User: An arginine juts from one helix of this target, beside a patch of small alanines. The protein is an NADPH-dependent FMN reductase-like domain-containing protein from Actinomycetes, and the binder is a 67-residue minibinder.

Target: MSHYVILLGSLRADSTNRQLAEAFAGTLPDGDDAAIFEPLREVPFYDEDLDVTGHEPGAARQLRATVAAADAVVIVTPEHNHTAPAVIINAIEWLARPRGKSALLRKPVLMLGATPGPRAVAGAIAVLREALAAAHADVVATDYTWGDVYHVLDGRHPGEVDEIVGVLHKARTELEAIVADRPEASPE

Starting binder: SLRRLYRKFIASLTEGAPLDMEPEEFAKKAYEEAKIVLKEMGDFDEELLKEVVEEAKEEFKKKKEKQ

Predicted complex (target, then binder):
Amino acid sequence: MSHYVILLGSLRADSTNRQLAEAFAGTLPDGDDAAIFEPLREVPFYDEDLDVTGHEPGAARQLRATVAAADAVVIVTPEHNHTAPAVIINAIEWLARPRGKSALLRKPVLMLGATPGPRAVAGAIAVLREALAAAHADVVATDYTWGDVYHVLDGRHPGEVDEIVGVLHKARTELEAIVADRPEASPE
Amino acid sequence: SLRRLYRKFIASLTEGAPLDMEPEEFAKKAYEEAKIVLKEMGDFDEELLKEVVEEAKEEFKKKKEKQ
Repeated sequence: MSHYVILLGSLRADSTNRQLAEAFAGTLPDGDDAAIFEPLREVPFYDEDLDVTGHEPGAARQLRATVAAADAVVIVTPEHNHTAPAVIINAIEWLARPRGKSALLRKPVLMLGATPGPRAVAGAIAVLREALAAAHADVVATDYTWGDVYHVLDGRHPGEVDEIVGVLHKARTELEAIVADRPEASPE
Repeated sequence: SLRRLYRKFIASLTEGAPLDMEPEEFAKKAYEEAKIVLKEMGDFDEELLKEVVEEAKEEFKKKKEKQ
């Protein structure tokens, strides 16, 4: 049984990237699950004065615990102003601490994303790869992103688009391989 | 397993809890904060969460006694 946590870079309820996250979760075999960390909007801006052991903000403690317990993180993100959304960067700032014991240390990470423009989330992915590498996460090497997403979807949910579903299965398989290689992977 | 997931979650959630906290307060806070997140996950098991929180409370008591 594998449990994945999804960090969604869009806070609005009816976003293309939320639908993409739902489609990814739909590829999972029985017994596995993926869940969006819904309290992400409640996580305060990272502030070292708040990051005091035993006194951290509740949402930040919940974020850290959720990622620590998960077998992998799936980041599903749009691109804002050629870079990653502030909510995802903020989450990474909390997750990369405490140093040496962070929830991201050796954590398998898959990145997915969609954007209306032709850049296919390239700027956001570049920023996130550097941040995740600095945190020593184990990031899936392939970027699974879509540009021109409204044209690709043509009004459909991503889970209704066979090409997208096929790519999501490939992404899941690559993530599963990294998860299976972890020393901490244990039998049920 | 769900038990392993809950154990990891609770261990991280309660990391660094002040040792002068009362064990029952520790358990109540851990349970309520974990439930908020874990209810949104598939296969939520409230009784299992209570068991795992009790395990964590007993470990917390041991830490207090070693001080």

How do they meet?

Model: Every structure and binding outcome here is a computational prediction, not a measurement. Binder helix 1 lies along that arginine, target R61, and target A65, T66 and A69. Binder helix 2 reaches target R61, Q62, F37 and H3. All edits are to the binder, and the start is the first running best.

User: Take E40I in helix 2 with D43I in the following loop. Neither acid keeps a steady target contact. Does this variant attach better?

Model: No, it is predicted to attach less well, and the start stays. No reliable pose emerges, so contacts cannot explain it. Replacing two charges with greasy side chains may be costly here.

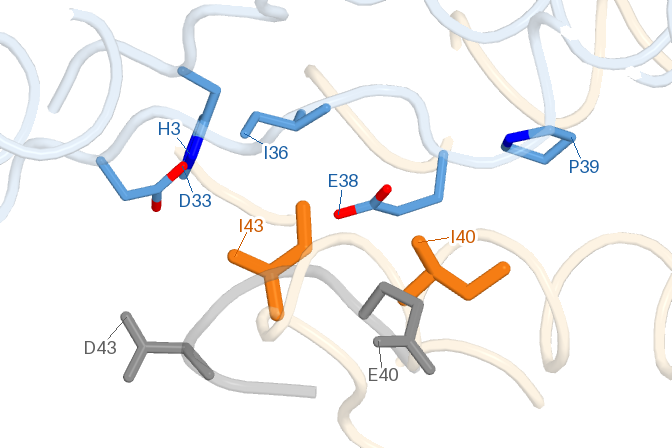
E40I and D43I near target H3, E38 and P39, with old side chains gray, new ones orange and target residues blue. Here and below, any dashes link polar atoms that lie close in one sampled model; only those that persist from model to model count as bonds in the text.

User: In helix 1, F9 rests against target A65 and T66, and S12 against A65. Good or bad for binding: F9I with S12I?

Model: Bad, by a large predicted margin. The binder's placement becomes uncertain. Isoleucine branches close to the backbone and may fit poorly between the helices, though neither edit is isolated.

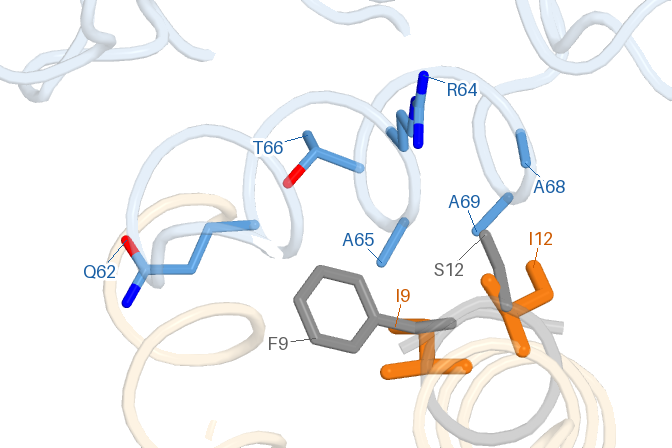
F9I and S12I facing target A65, T66 and A69.

User: Categorise L2M: affinity-enhancing, affinity-reducing or affinity-neutral. This helix 1 leucine has no lasting target contact.

Model: Strongly affinity-reducing in the prediction, with no dependable pose. The contacts do not explain why so mild a substitution costs so much.

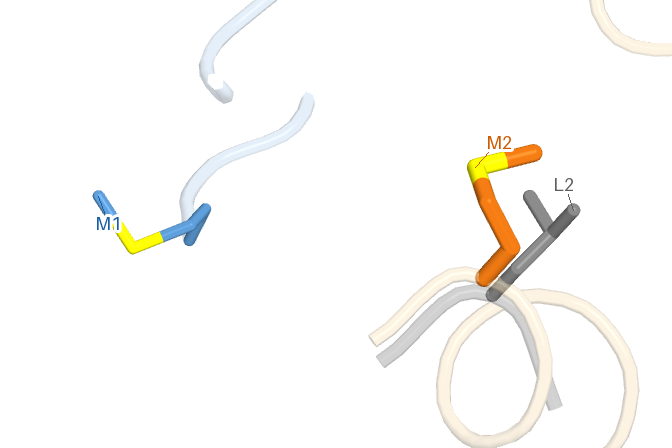
L2M beside target M1.

User: L13 in helix 1 touches target R61, Q62 and A65. E33 in helix 2 has a salt bridge to target R61 and a backbone hydrogen bond to Q62. If the running best acquires L13F and E33N, which way does binding move?

Model: Far downward, the prediction says. The variant has no clear docking position. Asparagine removes the charge paired with target R61, and phenylalanine adds bulk beside it, so either could be responsible.

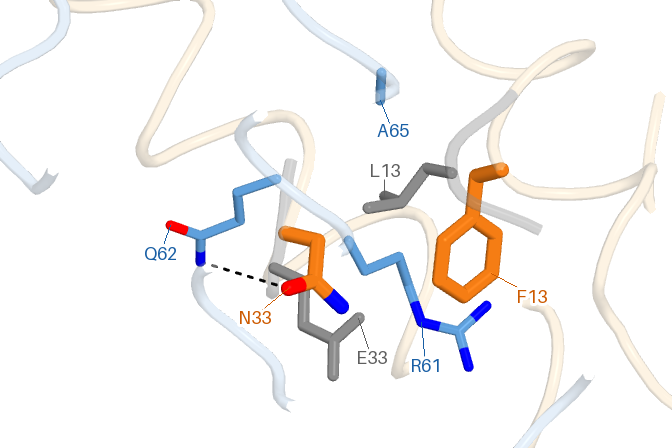
L13F and E33N around target R61, Q62 and A65.

User: L13M changes that same leucine, and A17L changes a loop residue with no steady contact. In what direction, if any, do they move binding?

Model: Downward, as modelled, and the pose is unresolved. Flexible methionine may fit against target R61 less neatly than leucine, but the loop edit could also contribute.

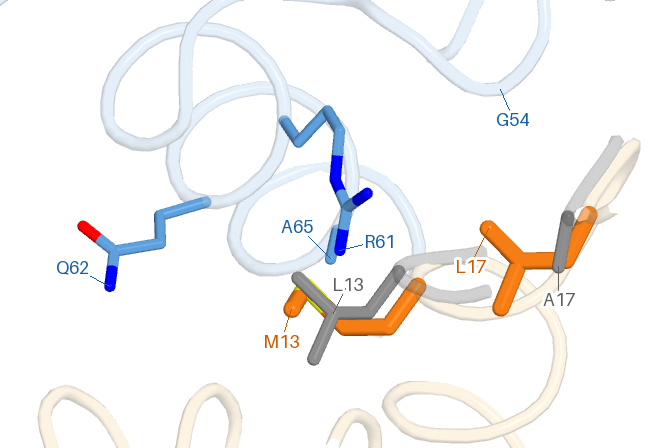
L13M and A17L with target G54, R61, Q62 and A65.

User: F9A removes the ring lying on target A65 and T66, and D43I replaces the loop acid that lacks a partner. Is this version a better binder than the running best?

Model: Yes, it is predicted to be far better, and both edits carry forward. A9 only grazes target A65 and A69, while I43 meets target H3. Elsewhere, binder L2 gains target H3, binder R4 forms a salt bridge with target D71, and binder K8 reaches target A68. Binder L13 and E33 lose their contacts with target Q62, and binder K29 no longer sits near the like charge of target R61. The smaller side chain may let helix 1 settle differently, although the two edits share the credit.

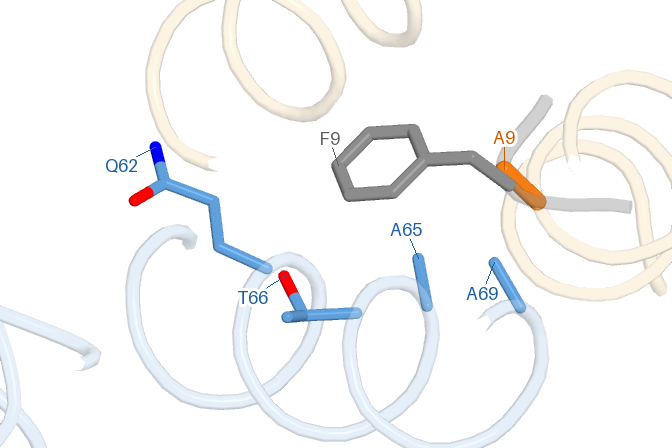
F9A opposite target A65, T66 and A69.

User: K8 in helix 1 lies on target A68 and A69 and pairs with target E184, though positive target R182 is close. Loop residue E15 pairs with target K101. After K8M and E15L, does the binder attach better?

Model: No, it is expected to attach far less well. No trustworthy pose remains. Losing the salt bridges probably outweighs any relief from repulsion.

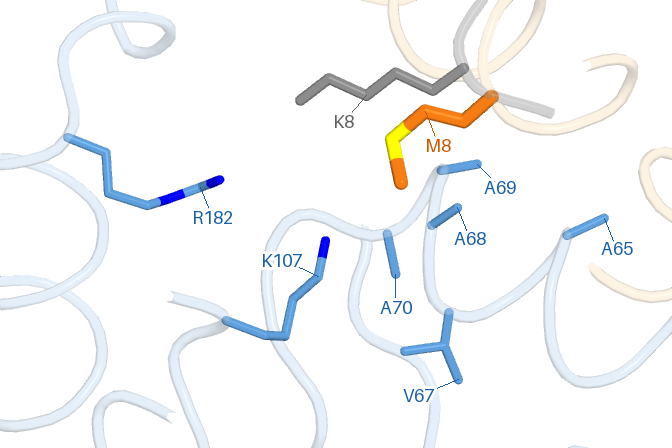
K8M overlaid on the earlier design's pose, near target A68, A69 and R182.

User: L13 now touches target R61 and A65, with a backbone hydrogen bond to R61. Is L13Y good or bad?

Model: Very bad for predicted binding. The binder cannot be placed with confidence, which suggests that an aromatic ring is too bulky for the space leucine fills.

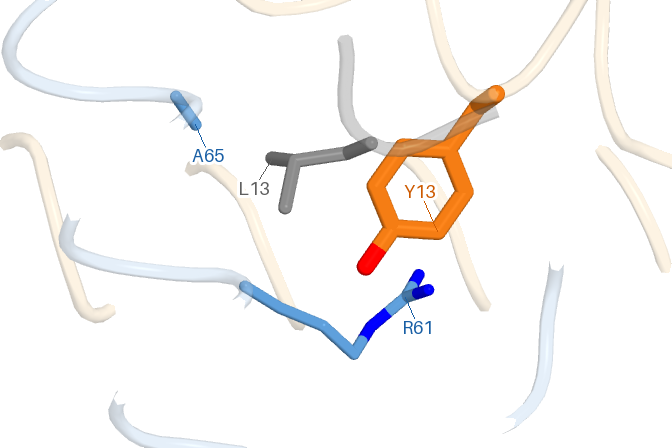
L13Y overlaid on the earlier design's pose, beside target R61 and A65.

User: S12 in helix 1 sits against target A65. How would you categorise S12N?

Model: Affinity-reducing, as computed. N12 touches target R64, A65 and A68 and hydrogen-bonds to the backbone of A65, so added contacts are no guarantee of improvement. Burying a larger polar group may cost more than the bond repays.

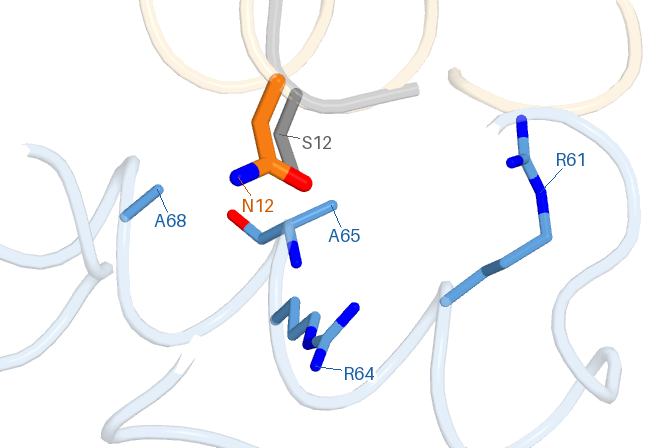
S12N with target R64, A65 and A68.

User: In helix 1, R3 brushes target E188, and A9 brushes target A65 and A69. Suppose the running best acquires R3H and A9I. Where does binding go?

Model: Sharply downward, by the prediction, with no settled pose. Crowding at binder position 9 is plausible, but this pair cannot separate the edits.

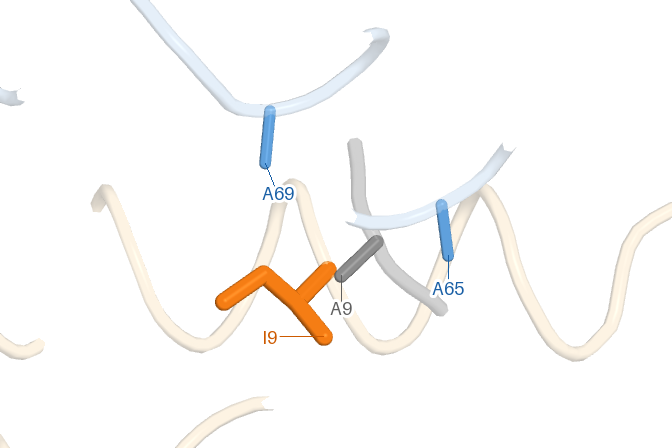
A9I facing target A65 and A69.

User: And A9I alone, at that light contact with the target alanines: which direction, if any?

Model: Steeply downward in predicted binding, again without a reliable pose. A9I is therefore enough to do the damage, probably because its branched side chain keeps the helices from sitting close.

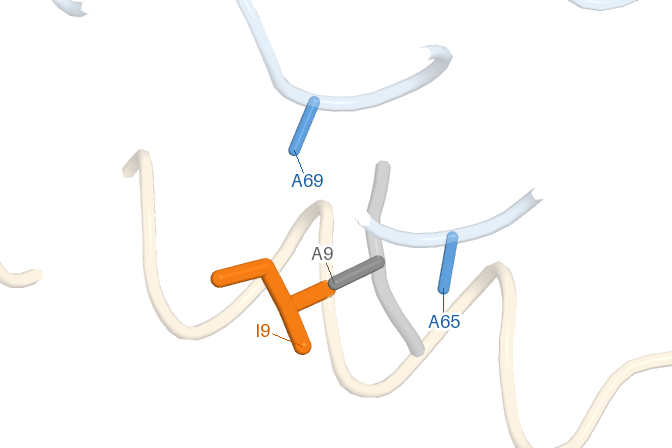
A9I on its own, beside target A65 and A69.

User: L2 now rests on target M1 and H3, while E59 in helix 3 has no steady contact. Does a variant with L2R and E59K bind better than the running best?

Model: Yes, it is the better binder in the prediction, and both edits are kept. R2 still touches target M1 and adds a salt bridge to target D33. Binder M41 gains target H3 as binder I43 leaves it. Binder L5 loses target A69, and M41 loses target A70. The new charge pair is the likeliest reason, since K59 has no steady partner either, but its effect is not isolated.

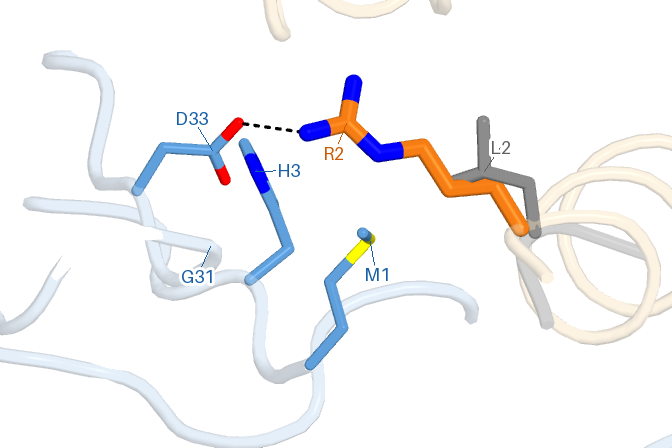
L2R among target M1, H3 and D33.

User: On this running best, K8 still meets target A68, A69 and E184, and E15 still pairs with target K101. Do K8M and E15L make it attach better?

Model: No, modelled attachment is far weaker, and the placement is again uncertain. Seeing this in both backgrounds suggests that at least one of these charged residues matters.

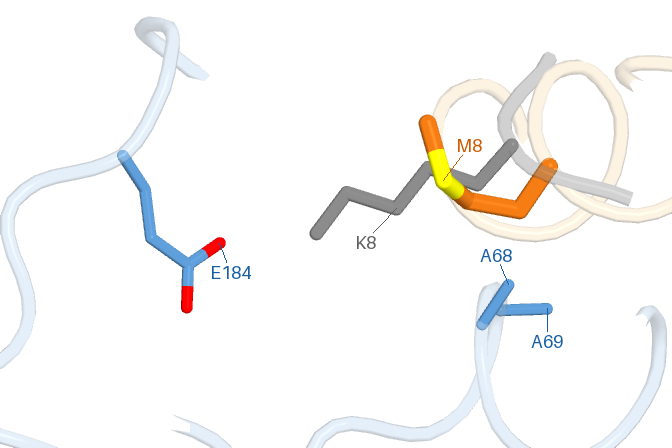
K8M overlaid on the earlier design's pose, near target A68, A69 and E184.

User: Good or bad: R3H alone, where the arginine only skims target E188?

Model: Neither, as predicted binding is about the same, and R3 stays. The new histidine holds no steady contact, and binder K8 loses its salt bridge to target E184. These contacts with the target's tail seem to matter little.

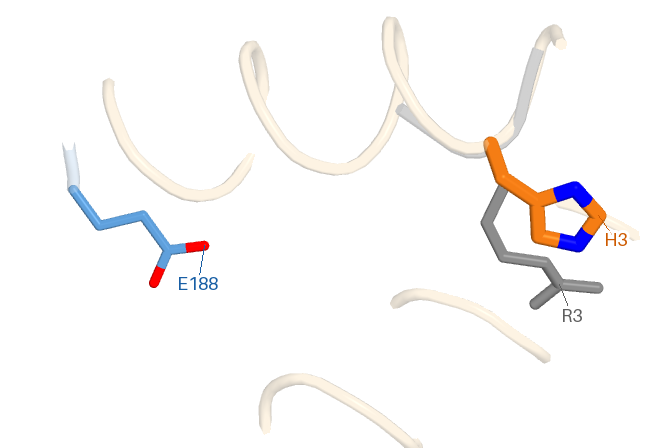
R3H near target E188.

User: R2 touches target M1 and pairs with target D33, while L5, also in helix 1, leans on target H3. Which category fits R2L with L5R?

Model: Affinity-reducing, according to the prediction. L2 scarcely reaches target H3. R5 touches target H3 and A69, hydrogen-bonds to the backbone of target M1 and pairs with target D71. Those gains apparently fail to offset losing the D33 bridge, the leucine at position 5, or both.

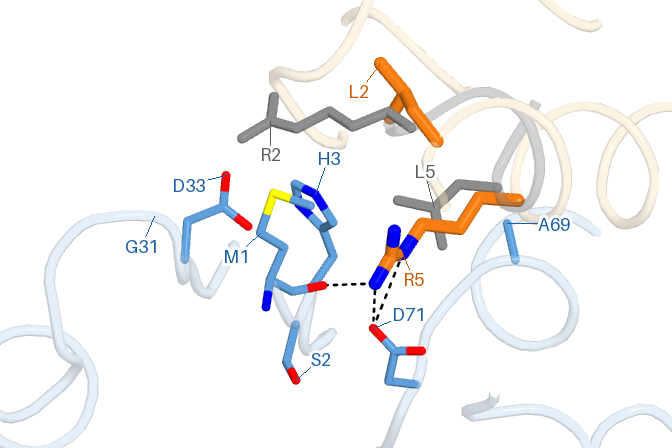
R2L and L5R with target M1, H3, D33 and D71.

User: If the running best takes L13W, replacing the leucine against target R61 and A65, which way does binding move?

Model: A long way downward, as computed, with no convincing pose. Like tyrosine, tryptophan probably overfills this spot.

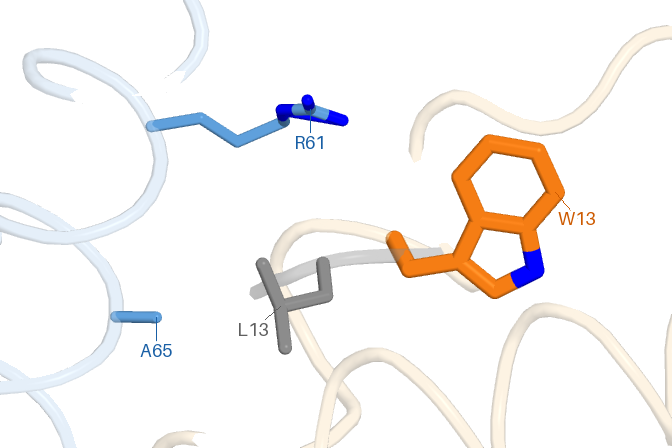
L13W beside target R61 and A65.

User: M41 in helix 2 nestles among target H3, T66 and A69. In what direction, if any, does M41Y move binding?

Model: Downward, and the predicted drop is large. The pose is too uncertain to read. Methionine can presumably bend into a space that a rigid ring cannot.

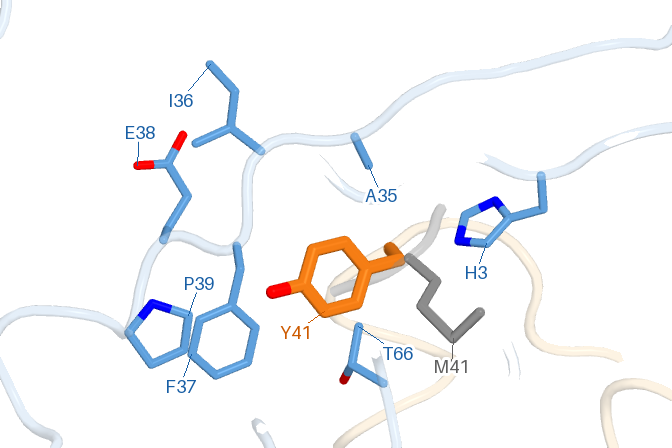
M41Y with target H3, A35, F37 and T66.

User: E40 in helix 2 now touches target P39. Is the E40I version better than the running best, poorer or on par?

Model: It is predicted to be the better binder, and the edit is kept. I40 lies across target F37, P39 and Q62, while binder K8 loses target A68. A nonpolar side chain likely suits the phenylalanine and proline rings better than an acid does. The same edit fares worse alongside D43I on the starting binder, so its value appears to depend on the surrounding interface.

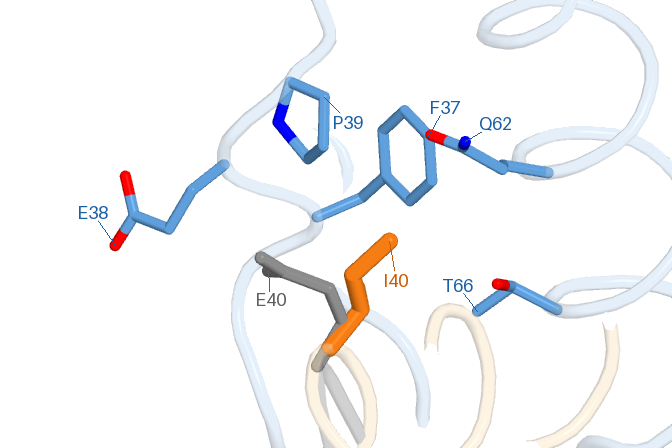
E40I next to target F37, P39 and Q62.

User: Which design is best overall?

Model: The one carrying L2R, F9A, E40I, D43I and E59K. It is predicted to bind far better than the start, with a confidently modelled interface.

Final binder: SRRRLYRKAIASLTEGAPLDMEPEEFAKKAYEEAKIVLKIMGIFDEELLKEVVEEAKEKFKKKKEKQ

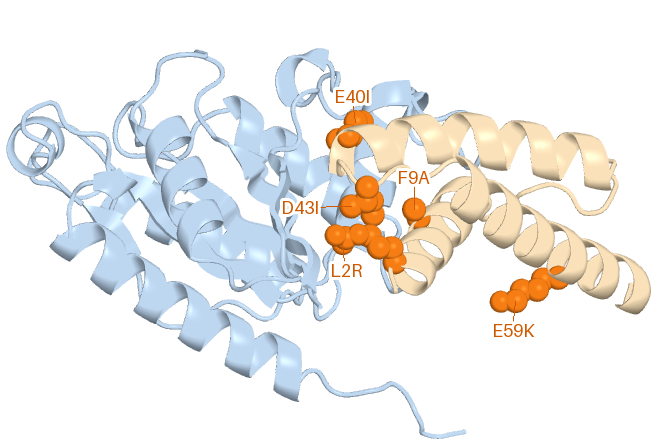
The whole final complex, with the target pale blue, the binder pale orange and side chains that differ from the start as orange spheres.

User: What does this target want from a binder?

Model: The predictions favor small residues facing the target's alanine patch: alanine at binder position 9 and serine at 12. Around them they favor nonaromatic hydrophobic side chains, with binder L5 on target H3, L13 on target R61 and A65, V37 on target Q62, A65 and T66, and M41 on target H3, T66 and A69. In that setting, isoleucine at 40 suits target F37 and P39.

At the rim they favor complementary charges: binder R2 with target D33, R4 with target D71, E15 with target K101 and E33 with target R61, though no variant tests any of these pairs alone. They disfavor isoleucine at 9, asparagine at 12, aromatic rings at 13, tyrosine at 41, and making 8 and 15 nonpolar together.